The target is an initiation factor eIF2 gamma C-terminal domain-containing protein. Its site is a surface of strands, with exposed aromatic and aliphatic side chains, bordered by loops rich in arginine and lysine.

Target sequence: MLDLFPEVFGELEVNFFLLRRLIGVRTKGSEKQGKVSKLTKGEILMLNIGSMSSGARVIAVKNDLAKLQLTSPVCTSKGEKIALSRRVEKHWRLIGWGMIQAGTTIEVPPCPL

Starting design, a 71-residue helical minibinder: GSDYEEFADIFRDFAKMFKNEEFEDLDSEELSDLLEDAQDMLEFFESINDSEYYQIFLKFFKKFVDYIKSQ

Here is the predicted structure of the unmutated complex.
Amino acid sequence: MLDLFPEVFGELEVNFFLLRRLIGVRTKGSEKQGKVSKLTKGEILMLNIGSMSSGARVIAVKNDLAKLQLTSPVCTSKGEKIALSRRVEKHWRLIGWGMIQAGTTIEVPPCPL
Amino acid sequence: GSDYEEFADIFRDFAKMFKNEEFEDLDSEELSDLLEDAQDMLEFFESINDSEYYQIFLKFFKKFVDYIKSQ
């Protein structure tokens, strides 16, 4: 049954893809653009989900699926595309993107929109 | 809110790299990685290909491909 309203989630399962290289402004005399290392359990990411953003702790990673515990609940739905960023040298830098496969809902007031 | 605006910064960051032609200083491994990353991004976000930001990125990506062919 299709849901007319996005659910509110505290935890997401995301099918993700990582960039091979960091993307951004090249301002220093670096010899090469840095490679993106794989996700590690416990690290903190920034997620962009629609018009919202939330920090997320990586709980588990298996192949191209990750469980992420959100620091702020988000209003979203299965199939939504997201962006993943890692903090590198005091800046959030895009490391990849993904698609929400599942999530753990929480009881909160209905989504504002 | 339009879904297109949520991804504007992503497309803009990629477009800056190609617009500034910073790829001319890259070695073959870096160029291959960037080509694959850009192709993956274009495929993943195809559903919003009518977005202004997607189209700007695509324009500069074509410039990047032309550079590769000229090597």

At the start, the binder's helix 3 sets acidic residues against target R20, R21, K32 and K35, and hydrophobic residues around target W97. Helix 1 rests on target L19, I23, K81 and L94. All structures and binding changes here come from computational prediction, with nothing measured in the lab. Each step makes replacements in the best binder so far, called the reference, and is judged against it.

Step 1 makes the single replacement D37M, which is predicted to be very harmful. Binder D37 lies against target L19, forms a salt bridge with R20 and hydrogen bonds to the backbone of R20 and R21. Methionine has no carboxylate to make those polar contacts, which probably explains why the variant cannot be placed reliably on the target.

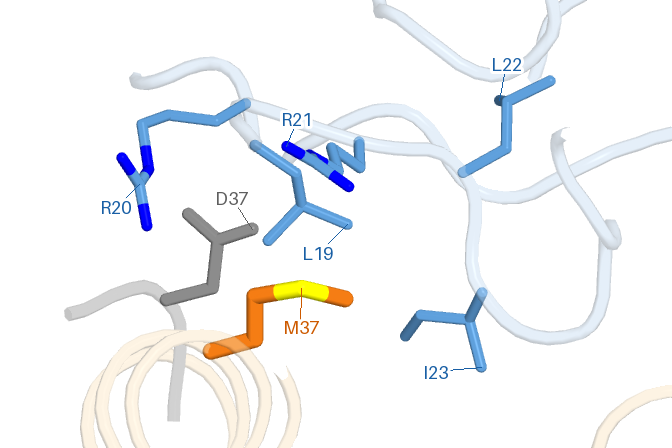
D37M beside target L19, R20 and R21, with the old side chain in gray, the new one in orange and the target's residues in blue. In every panel, a dashed line is a polar contact in that particular model; the discussion ignores those that don't recur across predictions.

Step 2 combines M17F, E29D and D37Q, and is predicted to be strongly harmful. No dependable binding arrangement emerges. Glutamine can hydrogen bond but lacks the charge that pairs with target R20, and the shorter D29 may not reach target R21, K32 and K35. Binder M17 only grazes target Q33, and the effect of enlarging it cannot be separated out.

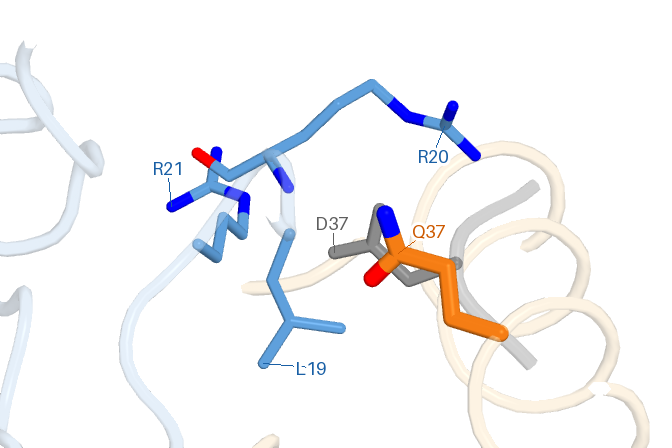
D37Q with target L19, R20 and R21.

In step 3, the set E29L, E36L and D37E is predicted to be very harmful. The leucines remove acids that form salt bridges with the target's basic loop, and the binder's placement becomes uncertain. Glutamate keeps the charge at binder position 37, though its extra length may fit the target backbone poorly.

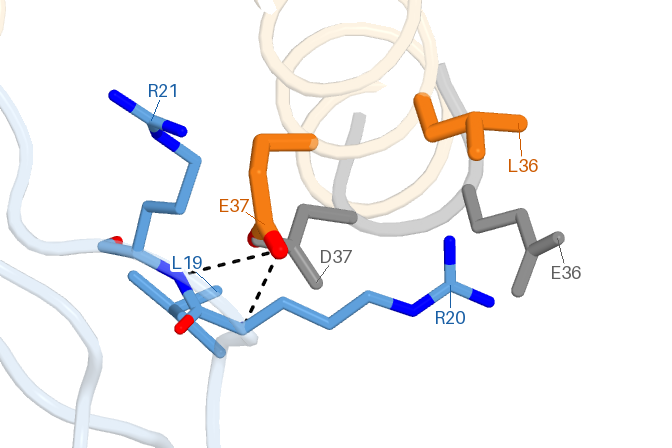
D37E and E36L near target L19, R20 and R21.

Pairing E29M with F44M in step 4 is predicted to be severely harmful. Binder F44 spreads over target F17, K81, W97, G98 and M99, where a flexible methionine may be a poor substitute for a flat ring. Losing the charge of binder E29 could equally explain the lack of a convincing complex. The starting design remains the reference.

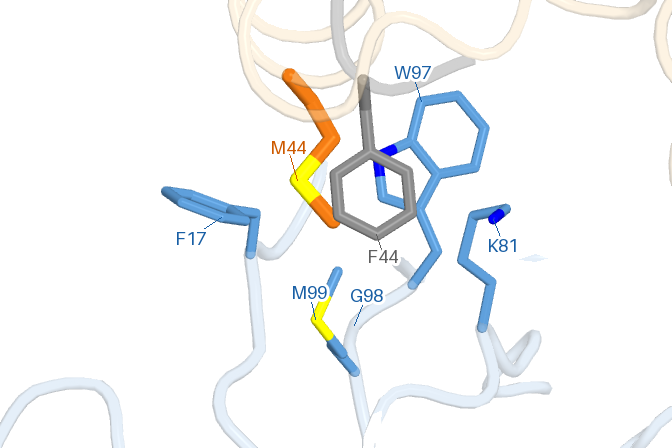
F44M among target F17, K81, W97, G98 and M99.

Step 5, M17V with E36L, is predicted to be helpful and becomes the reference. Binder position 17 trades a glancing contact with target Q33 for equally light ones with I23 and G24. Binder L36 gives up a salt bridge but still lies against target R20, plausibly along the arginine's nonpolar stem. That salt bridge appears dispensable, although either replacement could supply the gain.

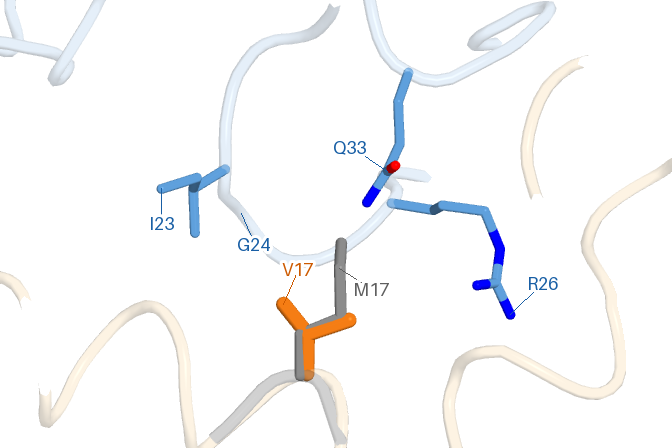
M17V near target I23, G24, R26 and Q33.

Step 6 introduces E6L, I10V and E29G, a set predicted to be very harmful. In the reference, binder E6 touches target G50 and binder I10 touches target L94, while the variant has no trustworthy placement. Glycine removes the salt bridges of binder E29 and may loosen helix 3, but the other replacements may contribute.

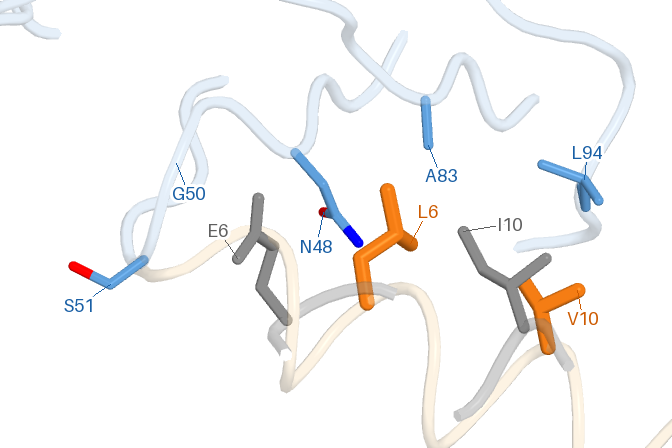
E6L and I10V laid onto the earlier design's pose, with target N48, G50, S51, A83 and L94.

For step 7, the combination of E5P, E6A and F44D is predicted to be helpful. Binder P5 meets target G50 and S51, where E5 had no stable contact, and binder A6 sits against target N48. Binder D44 covers less surface than phenylalanine, but keeps the backbone hydrogen bond to target K81 and adds a hydrogen bond to W97. The gain could come from either region, and all three replacements carry forward.

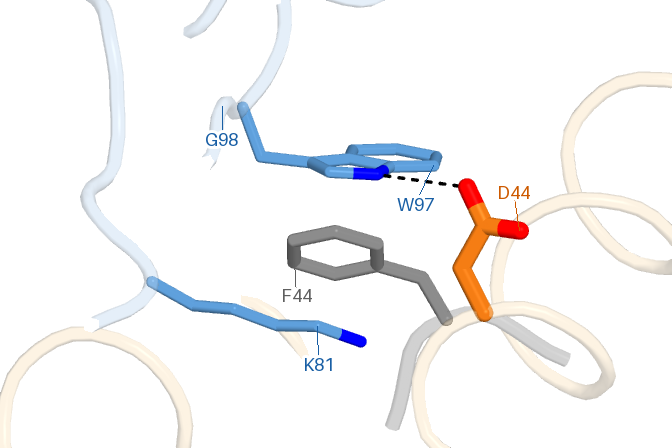
F44D beside target K81, W97 and G98.

Step 8 tries L26F and L36R and is predicted to be strongly harmful. Binder L26 only brushes target R26 and Q33, while binder L36 rests on target R20. The variant's position is unresolved, perhaps because the new arginine repels target R20 or the larger ring crowds the binder's loop.

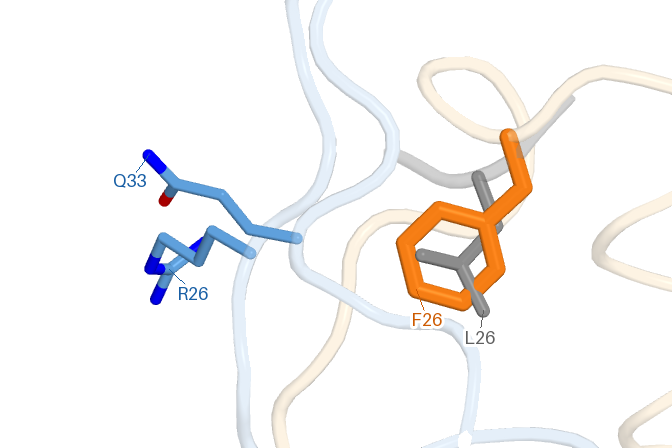
L26F near target R26 and Q33.

Together, F7L, L34F and D44F in step 9 are predicted to be very harmful. Binder F7 nestles against target K81, I82 and W97, whereas L7 scarcely reaches target A83. Binder F34 adds only a faint contact with target I23, and binder F44 regains its earlier packing at the cost of the hydrogen bond to target W97. Losing the ring at position 7 is a plausible cause, though it is not isolated.

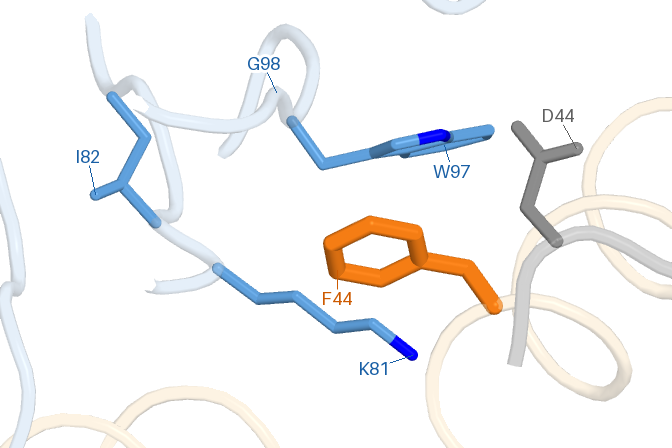
D44F with target K81, I82, W97 and G98.

Step 10, S51K alone, is predicted to be helpful and gives the new reference. Neither side chain at this position in binder helix 4 makes a lasting contact with the target, so the contacts do not explain the gain.

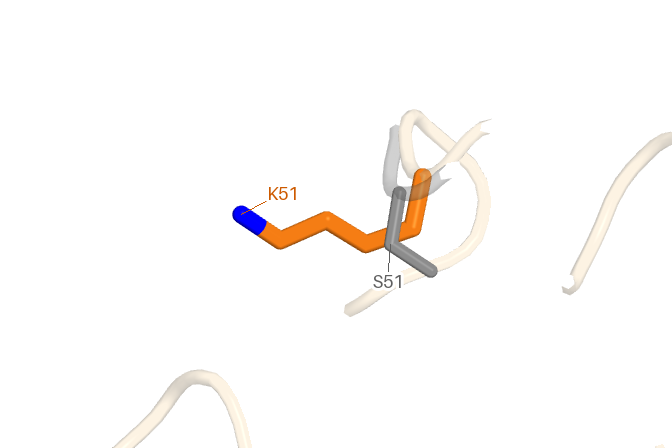
S51K, with no target residue close enough to be drawn.

Step 11 brings A6G, D44L and F45R, and is predicted to be severely harmful. No reliable complex is obtained. Binder F45 lies against target K81 and W97, so arginine would put a positive charge beside a lysine. The other replacements remove the methyl group near target N48 and the carboxylate near target W97.

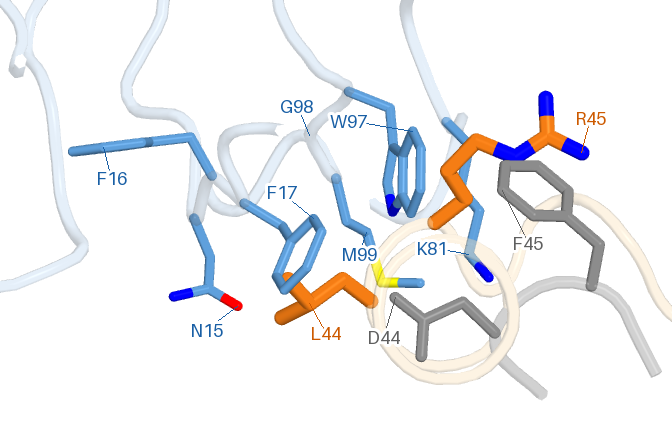
F45R and D44L laid onto the earlier design's pose, near target F17, K81, W97 and M99.

In step 12, E29R, D37T and D44E are jointly predicted to be very harmful. The binder again finds no clear seat. Its R29 would face three basic target residues, and its T37 cannot form the salt bridge with target R20. Both are likely liabilities, which obscure any effect of lengthening the acid at position 44.

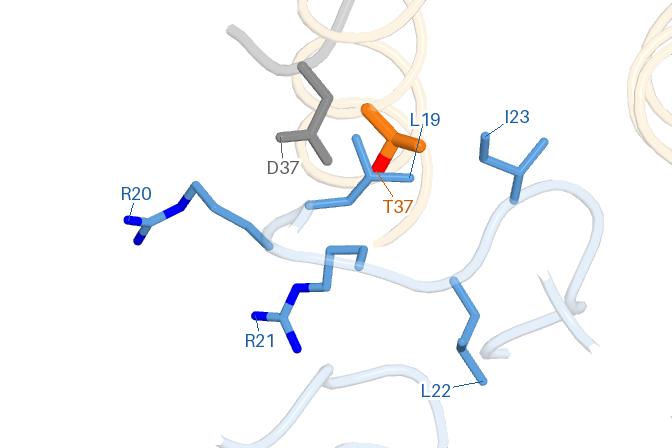
D37T beside target L19, R20, R21, L22 and I23.

Step 13 is I48V, predicted to be harmful, though less so than the earlier losses. Neither residue at this binder position touches the target consistently, and binder D40 even gains a contact with target W97. The contacts leave this result unexplained, and I48 stays.

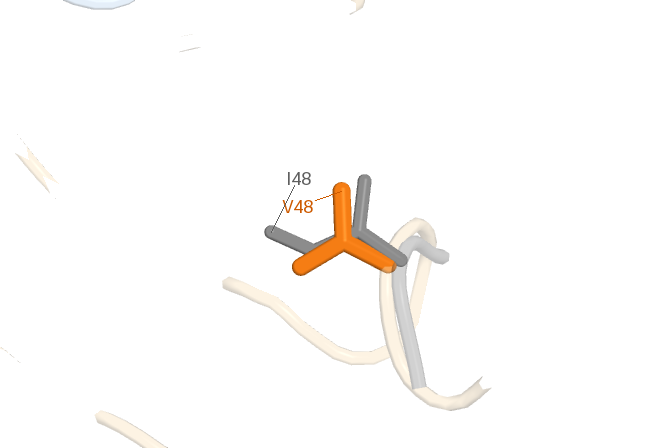
I48V, with no target residue near enough to show.

Step 14 joins M41F and D44F, a pair predicted to be strongly harmful. Binder F41 touches target W97 as methionine did, and binder F44 covers target F17, K81, W97, G98 and M99 but lacks the hydrogen bonds of D44. Elsewhere, binder G1, E30 and D40 lose a hydrogen bond, a salt bridge and packing with target E80, R26 and F17, respectively. The added rings apparently do not repay those losses here.

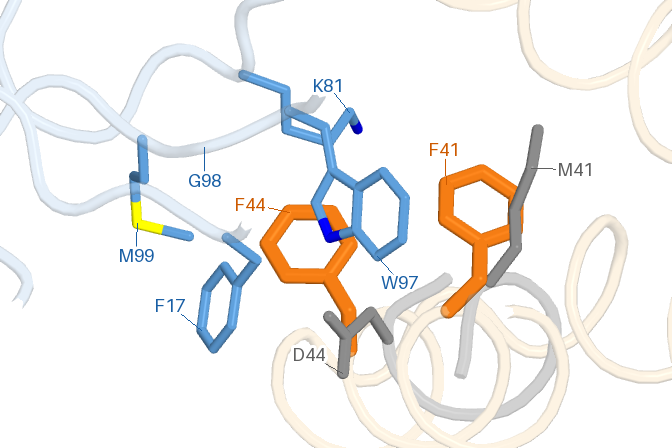
D44F and M41F among target F17, K81, W97, G98 and M99.

With P5A, D33E and D40M, step 15 is predicted to be very harmful. Binder A5 loses proline's contact with target G50. Binder M40 reaches target W97 but gives up the salt bridge to R20. Binder E33 keeps the contacts of D33, yet nearby pairings rearrange: binder D27 and E29 lose salt bridges to target K32 and R21, while binder D25 and E30 gain others. A disturbed charge network may be part of the cost.

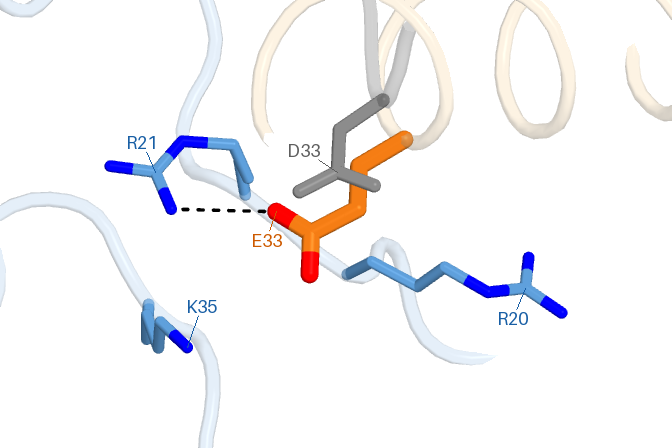
D33E beside target R20, R21 and K35.

Step 16, F14D plus E30K, is predicted to be severely harmful. Binder F14 rests on target I23, a nonpolar partner ill suited to aspartate. Binder E30 pairs with target R26 and hydrogen bonds to the backbone of Q33, so lysine there would probably be repelled. The variant cannot be positioned with confidence, and the step 10 design remains the reference.

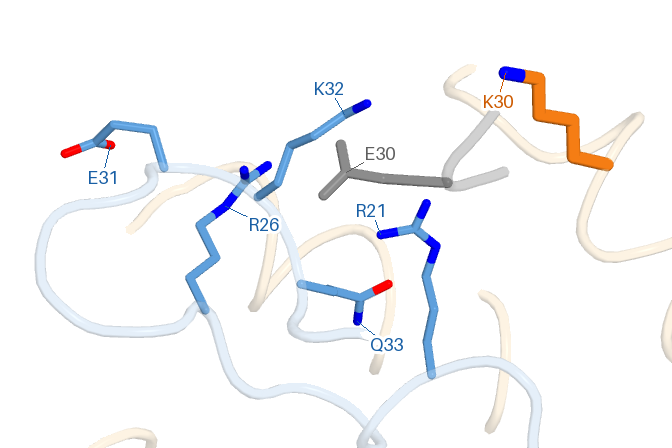
E30K laid onto the earlier design's pose, with target R21, R26, K32 and Q33.

Step 17 combines I10V, M41F and D44F, is predicted to be helpful, and becomes the reference. The binder shifts on the target. Where its I10 touched only target L94, V10 meets N48, A83, L94 and W97. Binder F41 now spans target F17 and W97, and binder F44 lies over target N15, F17, G98 and M99. New backbone hydrogen bonds link binder P5 to target N48 and binder F7 to target G50, while earlier contacts of binder G1, Y4 and P5 are lost.

Only I10V separates this variant from that of step 14, so it makes the difference in this setting. The smaller side chain may let helix 1 settle into a position that accommodates both rings. It is never tested alone, and it was also part of the losing set in step 6.

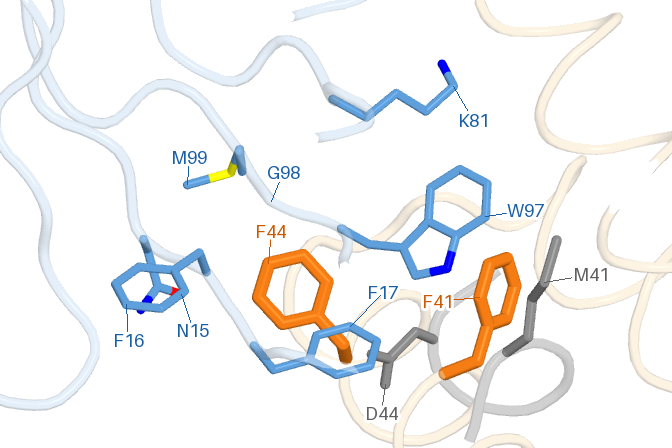
D44F and M41F with target N15, F17, W97, G98 and M99.

The step 17 design is the best overall, predicted to be far better than the start and modelled with a confident interface. It carries E5P, E6A, I10V, M17V, E36L, M41F and S51K, with position 44 back at phenylalanine.

Final sequence: GSDYPAFADVFRDFAKVFKNEEFEDLDSEELSDLLLDAQDFLEFFESINDKEYYQIFLKFFKKFVDYIKSQ

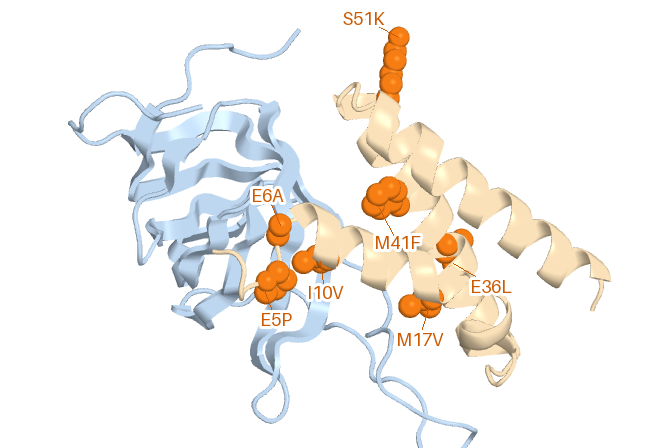
The whole final complex, with the target in pale blue, the binder in pale orange and the side chains that differ from the start as orange spheres.

Against this target, the predictions favor an acidic face toward the basic loop. Binder D37 has the clearest support, with a short carboxylate that engages both the side chain and backbone of target R20. Binder D27, E29, D33 and D40 add salt bridges around it, and every variant replacing E29 fares much worse, though always alongside other replacements. Position 36 can be a leucine lying along target R20.

Over the strands around target F17, L94 and W97, the predictions favor aromatic rings at binder positions 7, 14 and 45, and at both 41 and 44 when position 10 is the smaller valine. With I10 and M41, a hydrogen-bonding aspartate also serves at 44. They further favor P5 and A6 near target N48 and G50, isoleucine over valine at 48, and lysine over serine at 51. They argue against replacing D37, putting positive charge at binder positions 29, 30 or 36, or exchanging F14 or F45 for charged residues, although the last two cautions rest on combined replacements.